Nanobody recognition of a Clostridium DUF1871 family protein

The surface that the nanobody covered on this Clostridium DUF1871 family protein centred on a loop of hydrophobic and acidic residues, bordered by helices and a second loop. The nanobody met it with its three complementarity-determining regions (CDRs) and part of its framework. All structures and binding effects described here, however plausible, were computed rather than measured.

Target sequence: MINFAATKKVIDLWDPFGLIDFITPNEYDREIKRIVEKANKTNALTSEILANIIIDVFTKSFSGLFEKHEAECLEIARKVLESYK

Starting nanobody sequence: QVQLVESGGGLVQAGGSLRLACIASGRTSDINSMAWFRQAPGKEREFVAAISWFGGLAYYGESVKGRFTISRDNAKNTVYLQMNRLKPEDTAVYFCAANTKRTTPSGDFEREIFWGQGTQVTVSS

The predicted pose of the binder on its target:
Amino acid sequence: MINFAATKKVIDLWDPFGLIDFITPNEYDREIKRIVEKANKTNALTSEILANIIIDVFTKSFSGLFEKHEAECLEIARKVLESYK
Amino acid sequence: QVQLVESGGGLVQAGGSLRLACIASGRTSDINSMAWFRQAPGKEREFVAAISWFGGLAYYGESVKGRFTISRDNAKNTVYLQMNRLKPEDTAVYFCAANTKRTTPSGDFEREIFWGQGTQVTVSS
């Protein structure tokens, strides 16, 4: 199980598009909600599965503009899962 | 450790156009995004536009959507603001900003914002 608050802390710090400090601290809240919802429906969640969820959610929101950040997602998923261990 | 130099400001008639440029120097490899803000006398600083450095995702303030375009040239470490159909209400000092992001040895992220000194844009009626 992962939750919104802990996931938001990791995602906002990552800030893949560099927009949190310029626009709004809630820039990624829609994506974070979707990530948490999908992850909590997944049995035996792993870093690799969570990374794919992050890629899927961000790609749907930002299309090809996210492509250059896909390689970062495994480490971001590891950071999210570390907060529960 | 990022320095920003703005250019392109000036006086223009209402309905006219201007193109601002902001050149970044120093530790430019850490730049994650760049933005334009503006401040008119007696008013709070207002977000104008931002662009992500990778991917080119752009956002605009409501008052400038459809009239202003932000773009970047990564090779020149430069961001541009094309301002079309200028109105007297666009009169302000325009500031360039750069957001940097660096991964520490422990895997954490450090972010920092750098600001230029501003360039005056004056739109006469």

Residues are numbered sequentially along each chain, not by an antibody scheme. At the start, the binder's Ala35, Phe37, Ala50, Ala97, Asn99 and Ile113 surrounded the target's Phe22. CDR1 lay against target Gly18, CDR2 covered target Phe17, and CDR3 reached target Leu13, Trp14 and Asp21. Each design was made from, and compared with, the best one so far, called the template.

The change F54R, in CDR2, was predicted to be helpful. The phenylalanine had only grazed the target's Phe17, Lys68 and His69, whereas arginine lay against target Phe17 and Phe66 and formed a salt bridge with Glu72. Its aliphatic stem and charged tip probably suited a site where aromatic rings adjoined a carboxylate. This design became the template.

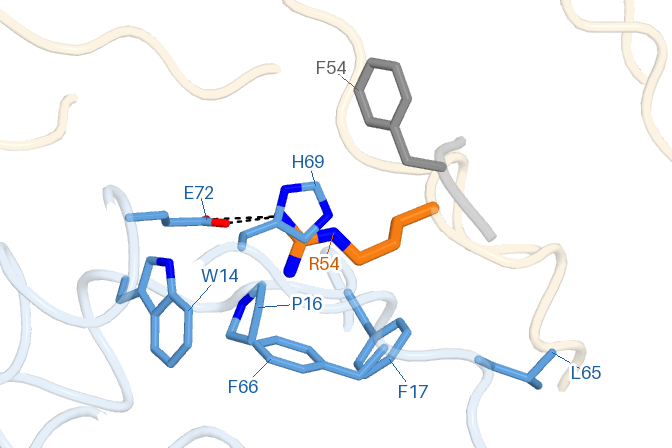
F54R, with the old side chain in gray, the new one in orange and target residues, including Phe17, Phe66 and Glu72, in blue. Throughout, dashed lines are the polar contacts of just the one model drawn; only those that persist from model to model count as bonds in the text.

N32L, in CDR1, was predicted to be harmful. Leucine kept the contact with target Gly18 but could not reproduce the asparagine's hydrogen bond to the backbone of target Asp15, and binder Phe109 lost touch with target Ile76. On this template, new contacts elsewhere apparently did not make up the difference.

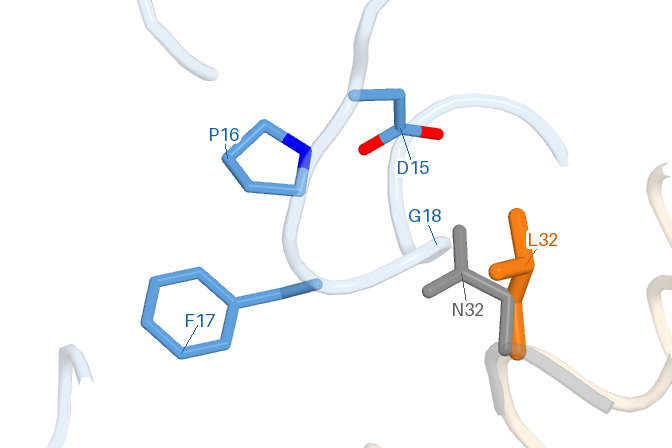
N32L beside the target's Asp15 and Gly18.

The combination N32L/S33A/L57I was also predicted to do harm. CDR1 gave up its hydrogen bonds to the target backbone at Asp15 and Gly18, although the new Ala33 touched target Gly18 and Phe22 and binder Asn99 gained a bond to Gly18. Isoleucine at binder position 57 met the same partners as leucine. Binder Arg111 and Ile113 lost contacts too, so no single cause stood out, and the template was kept.

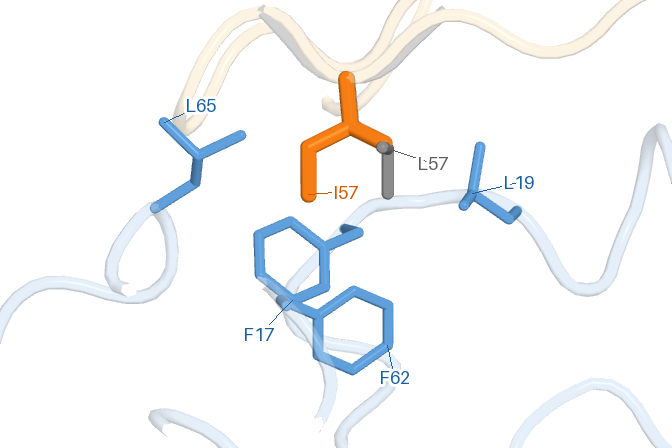
L57I among the target's Phe17, Leu19, Phe62 and Leu65.

In CDR3, F109Y/R111K was predicted to be harmful. Tyrosine stayed on the target's Leu13 and Trp14 but lost Ile76. Lysine preserved the hydrogen bonds to the target backbone at Asp12 and Leu13, while its salt bridge went to Asp15 instead of Asp21. Either a hydroxyl in a hydrophobic patch or the relocated charge could have been responsible.

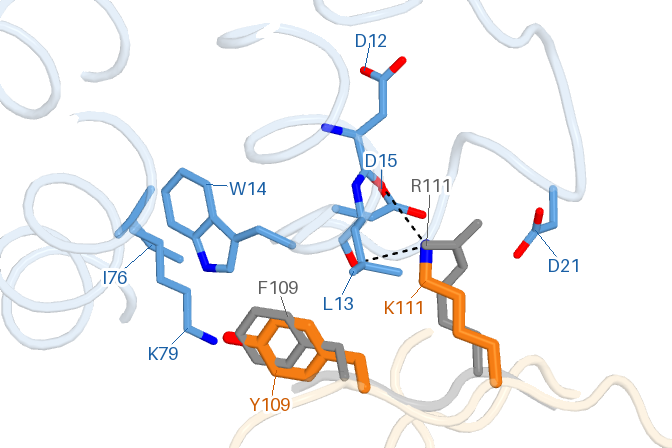
F109Y/R111K with the target's Leu13, Trp14, Asp15, Asp21 and Ile76.

For G55T, the prediction was a harmful effect. Glycine had scarcely reached target Leu65, while threonine rested on both Leu65 and Phe17. Binder Arg54 gained contact with target Lys68, and binder Asn32 stopped packing against target Gly18. These mostly added contacts did not explain the result.

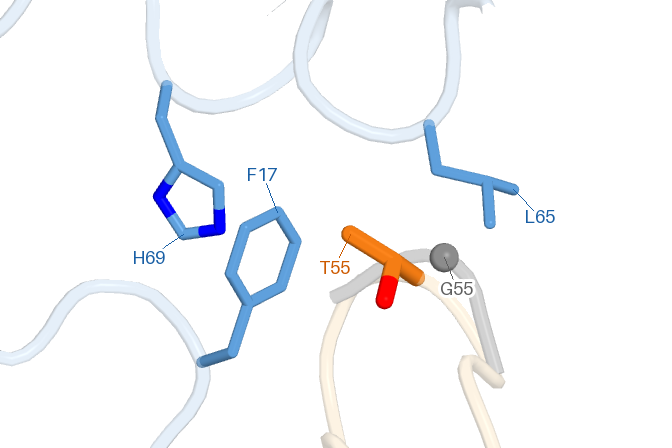
G55T near the target's Phe17, Leu65 and His69.

S33K/R54K was predicted to be very harmful. The nanobody could no longer be placed reliably on the target. Its Ser33 had bonded to the backbone of target Gly18, where a long lysine may not have fitted, and its Arg54 had paired with target Glu72. The effects of the two changes could not be separated.

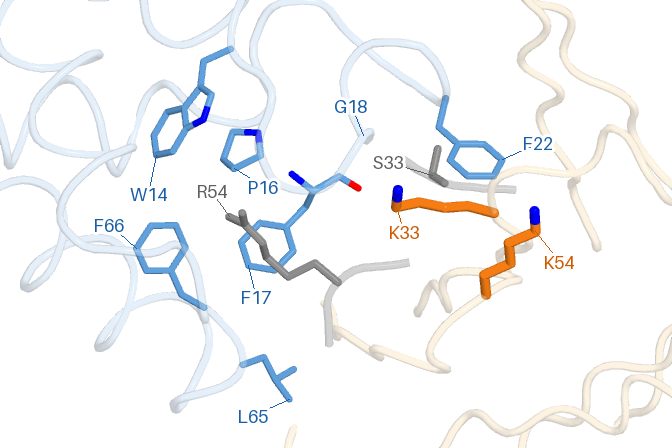
S33K/R54K with the target's Phe17, Gly18, Phe22 and Phe66.

The pair N32K/R111H was predicted to be harmful. Lysine lost the asparagine's bond to target Asp15 and only brushed the loop. Histidine hydrogen-bonded to target Asp21, but lacked the arginine's salt bridge and its bonds to the target backbone at Asp12 and Leu13, as might be expected of a shorter, mostly neutral side chain.

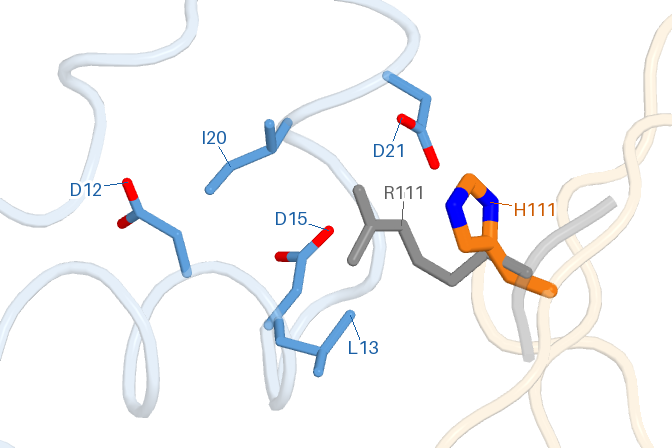
R111H beside the target's Asp12, Leu13 and Asp21.

With S52Y/R111S, the predicted harm was large. Tyrosine kept the contact with target Phe17 and added a hydrogen bond to His69, but serine at binder position 111 hardly reached target Asp21 and made none of the arginine's bonds. Binder Arg54 also lost its salt bridge to target Glu72, and binder Asn99 its bond to Asp21, suggesting a wider disturbance of the polar contacts.

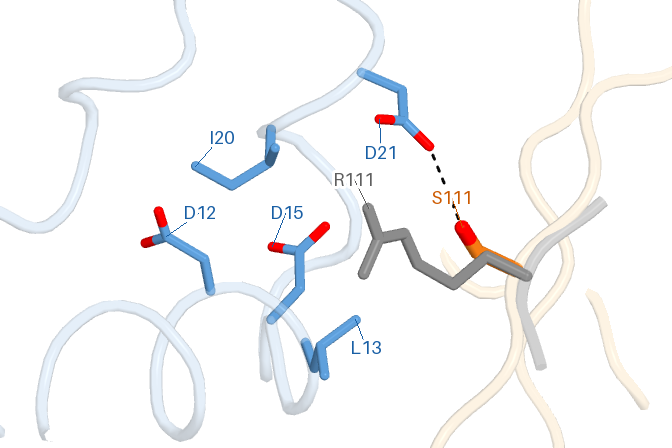
R111S with the target's Asp12, Leu13, Asp15 and Asp21.

A50L/K101R was predicted to be helpful. Alanine had touched only target Phe22, whereas leucine also reached Leu19 and Ile23. Arginine kept the lysine's hydrogen bond to the backbone of target Trp14, packed against that residue and formed a salt bridge with Glu72. Binder Ser52 and Arg54 gained bonds to the target backbone at Phe17 and Pro16, respectively. Fuller hydrophobic packing and better charge pairing may both have contributed, and the two changes joined F54R in the template.

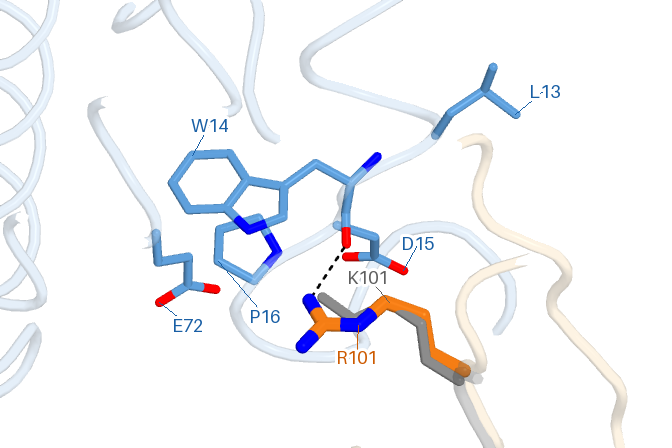
K101R beside the target's Trp14 and Glu72.

S52D/L57P, in CDR2, was predicted to be strongly harmful. Aspartate exchanged the serine's bond to the backbone of target Phe17 for one to His69, and proline lost the leucine's contact with target Phe62. Binder Leu50 came away from target Ile23, and binder Arg54 from Phe17. A charge beside an aromatic patch, or a proline constraining the backbone, could have unsettled this region.

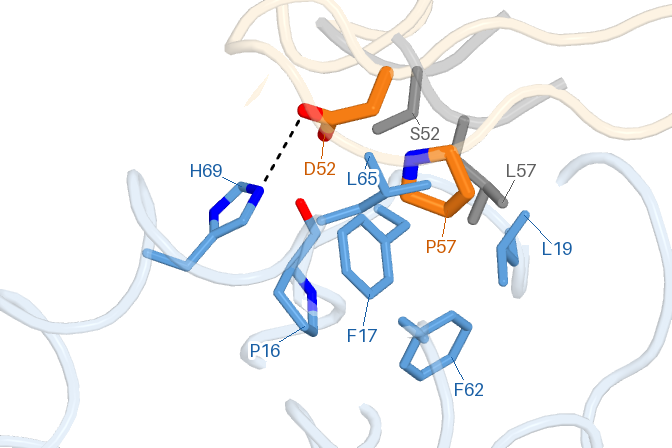
S52D/L57P among the target's Phe17, Phe62, Leu65 and His69.

A harmful effect was predicted for N32S/R101S/F109L. The binder's Ser32 made only glancing contact, and its Ser101 kept the backbone bond to target Trp14 but lost the packing there and the salt bridge to Glu72. Leucine retained the phenylalanine's partners and added target Lys79. The short serines seemed the likelier cause, though neither was tested alone.

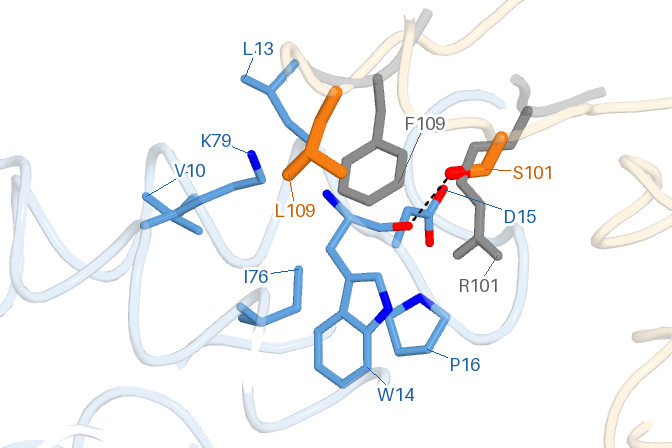
R101S/F109L with the target's Leu13, Trp14, Ile76 and Lys79.

L50K/G55L/R111H was predicted to be very harmful, and gave no dependable model of the complex. It put a charge where leucine had met the target's Leu19, Phe22 and Ile23, added bulk near target Leu65, and removed the arginine paired with target Asp15 and Asp21. Any of these might have been costly.

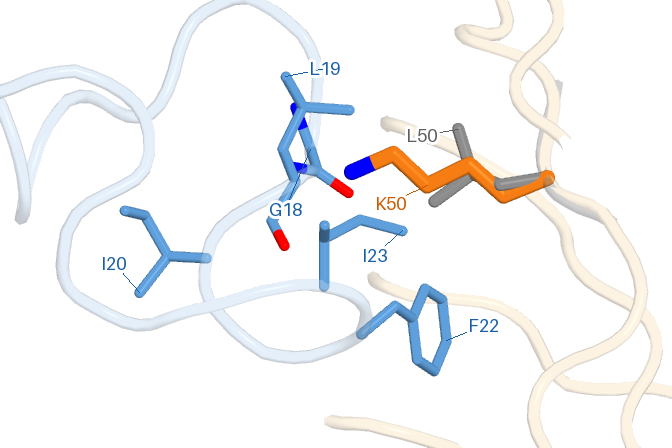
L50K, laid onto the template's pose, near the target's Leu19, Phe22 and Ile23.

N32L/S33A/L57I, made this time on the template carrying A50L/K101R, was predicted to be helpful. CDR1 again surrendered its hydrogen bonds, and binder Asn99 again bonded to the backbone of target Gly18. Now, however, the binder's Leu32 packed against target Asp15 as well as Gly18, its Asn99 against target Asp21, and its Phe109 against target Lys79. There were further losses: binder Ile57 did not reach target Phe62, binder Tyr59 left target Glu27, and binder Ser52 lost its backbone bond.

The same changes thus had opposite predicted effects on two templates. Perhaps A50L/K101R had seated the nanobody so that nonpolar packing could replace the hydrogen bonds, although the contacts did not settle this. All three changes were carried forward.

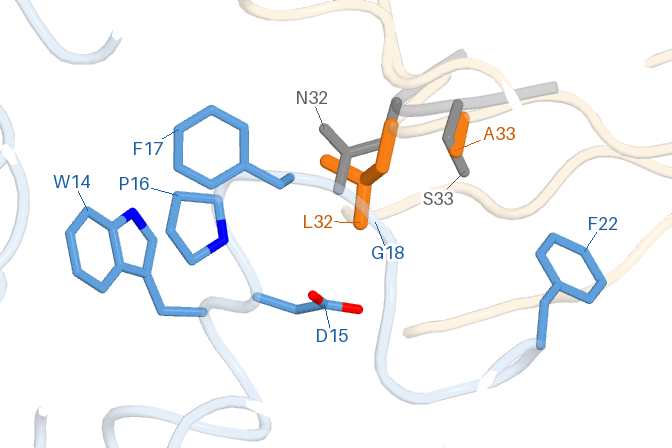
N32L/S33A beside the target's Asp15, Gly18 and Phe22.

For G55P/Y59E/G107L, the predicted effect was severely harmful. Proline gained packing on target Phe17 and Leu65, but glutamate lost the tyrosine's contact with target Leu19, and leucine merely kept the glycine's main-chain bond to target Lys79. Binder Arg54 lost its bond to target Pro16 and its packing on Phe17, possibly because the adjacent proline reshaped CDR2.

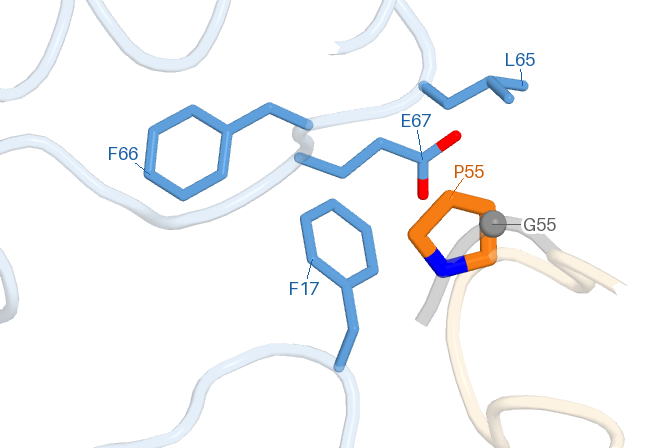
G55P near the target's Phe17, Leu65 and Phe66.

N99G/R101E/I113V was predicted to be very harmful, with no reliable bound arrangement. Glycine removed a side chain that had bonded to target Gly18 and Asp21, and valine shortened one that had rested on target Asp21 and Phe22. Glutamate replaced the arginine on target Trp14 and was probably repelled by the acidic surroundings.

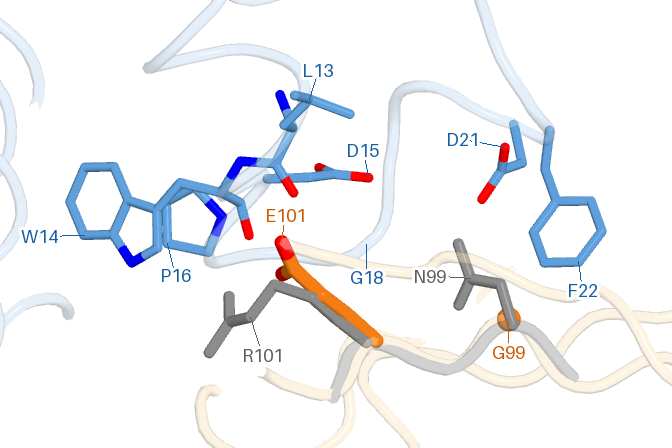
N99G/R101E, laid onto the template's pose, with the target's Trp14, Gly18 and Asp21.

Great harm was likewise predicted for G55S/A97D, whose position on the target was uncertain. The glycine had only skimmed target Leu65, but the alanine had lain against target Phe22. Burying a carboxylate beside that ring was a plausible cause, although the serine may have contributed.

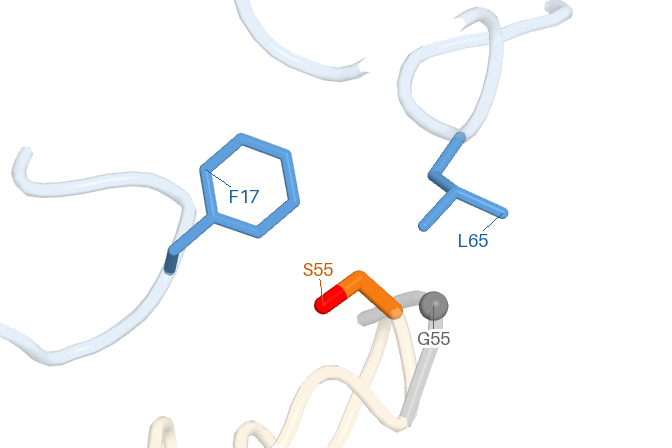
G55S, laid onto the template's pose, beside the target's Phe17 and Leu65.

S52L/I113Y was predicted to be strongly harmful and yielded no trustworthy complex. Serine had sat against target Phe17, and isoleucine against target Asp21 and Phe22. Both replacements were larger and may have crowded the target's loop.

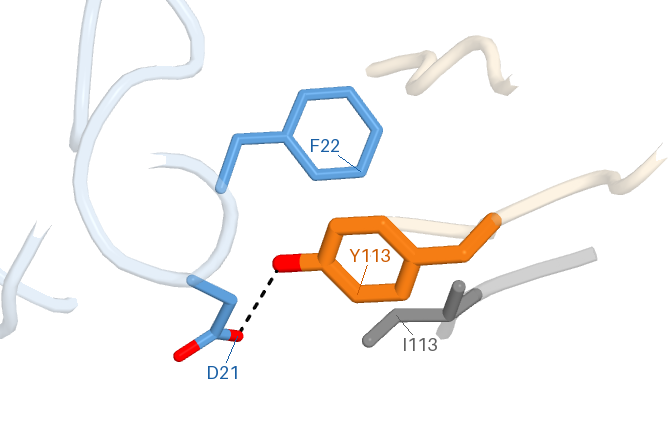
I113Y beside the target's Asp21 and Phe22.

The prediction for A58T/N99K was one of marked harm. Binder position 58 had no consistent contact before or after. Lysine formed a salt bridge with target Asp15 and a bond to the backbone of Ile20, but gave up the asparagine's bonds to target Gly18 and Asp21. Binder Arg54 also lost its bonds to target Pro16 and His69. The new charge pair apparently could not offset these losses, though an indirect effect of the threonine remained possible.

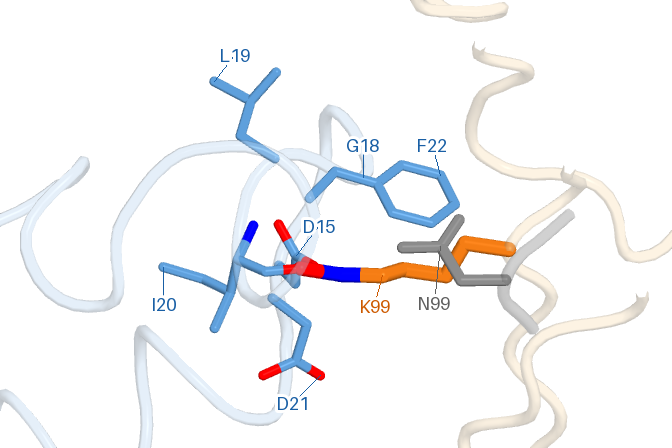
N99K among the target's Asp15, Gly18, Ile20 and Asp21.

Y59S/N99R/R111A was predicted to be very harmful, and the complex could not be modelled with confidence. The design removed the tyrosine on target Leu19, the asparagine bonded to target Gly18 and Asp21, and the arginine paired with target Asp15 and Asp21. A new arginine at binder position 99 evidently did not compensate.

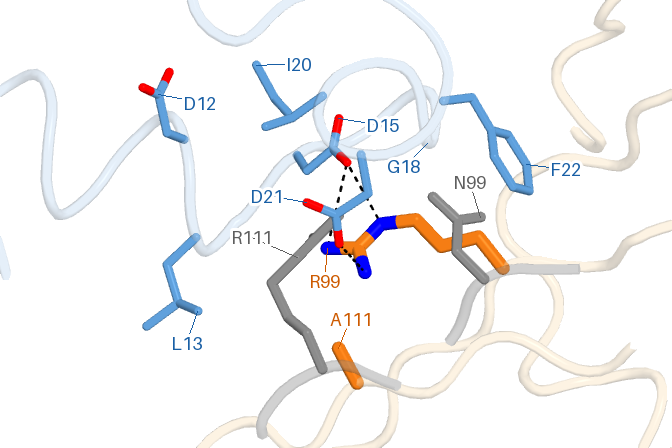
N99R/R111A with the target's Leu13, Asp15, Gly18 and Asp21.

The best design overall carried N32L/S33A/A50L/F54R/L57I/K101R. It was predicted to be far better than the starting nanobody, and its interface was modelled with confidence.

Final sequence: QVQLVESGGGLVQAGGSLRLACIASGRTSDILAMAWFRQAPGKEREFVALISWRGGIAYYGESVKGRFTISRDNAKNTVYLQMNRLKPEDTAVYFCAANTRRTTPSGDFEREIFWGQGTQVTVSS

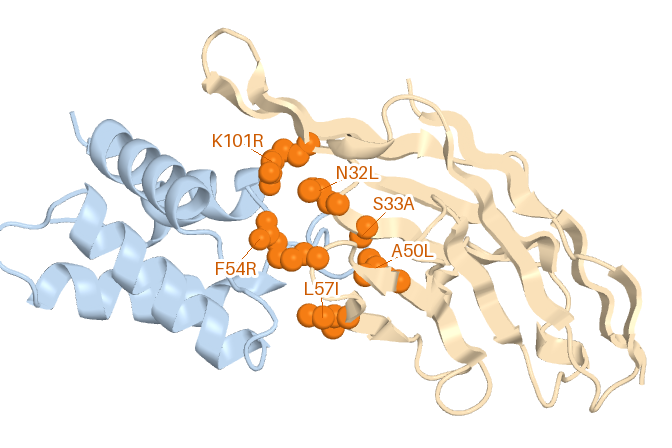
The whole final complex, with the target in pale blue, the binder in pale orange and the side chains that differ from the start as orange spheres.

The predictions favored a binder that covered the target's hydrophobic loop residues with nonpolar side chains. The binder's Ala35, Phe37, Leu50, Ala97 and Ile113 enclosed target Phe22, its Phe47 and Leu50 met target Ile23, and its Tyr59 met target Leu19. A small Ser52 and an aliphatic residue at binder position 57 lay on target Phe17, while binder Phe109 covered the target's Leu13, Trp14 and Ile76.

Around this core, they favored arginine at binder positions 54, 101 and 111: the first between target Phe17, Phe66 and Glu72, the second on target Trp14, and the third spanning target Asp15 and Asp21. Position 99 was best served by a compact asparagine bonded to target Gly18 and Asp21. Leucine and alanine at binder positions 32 and 33 were favored, together with L57I, only once A50L/K101R was present, so a rejected set of changes was worth trying again on a new template.

The predictions disfavored charged residues at binder positions 33, 50, 97 and 99, bulk or charge at 52, proline in CDR2, replacement of Gly55, and loss of any of the three arginines. Most of these warnings came from designs with several changes, so they applied more firmly to the combinations than to any one residue.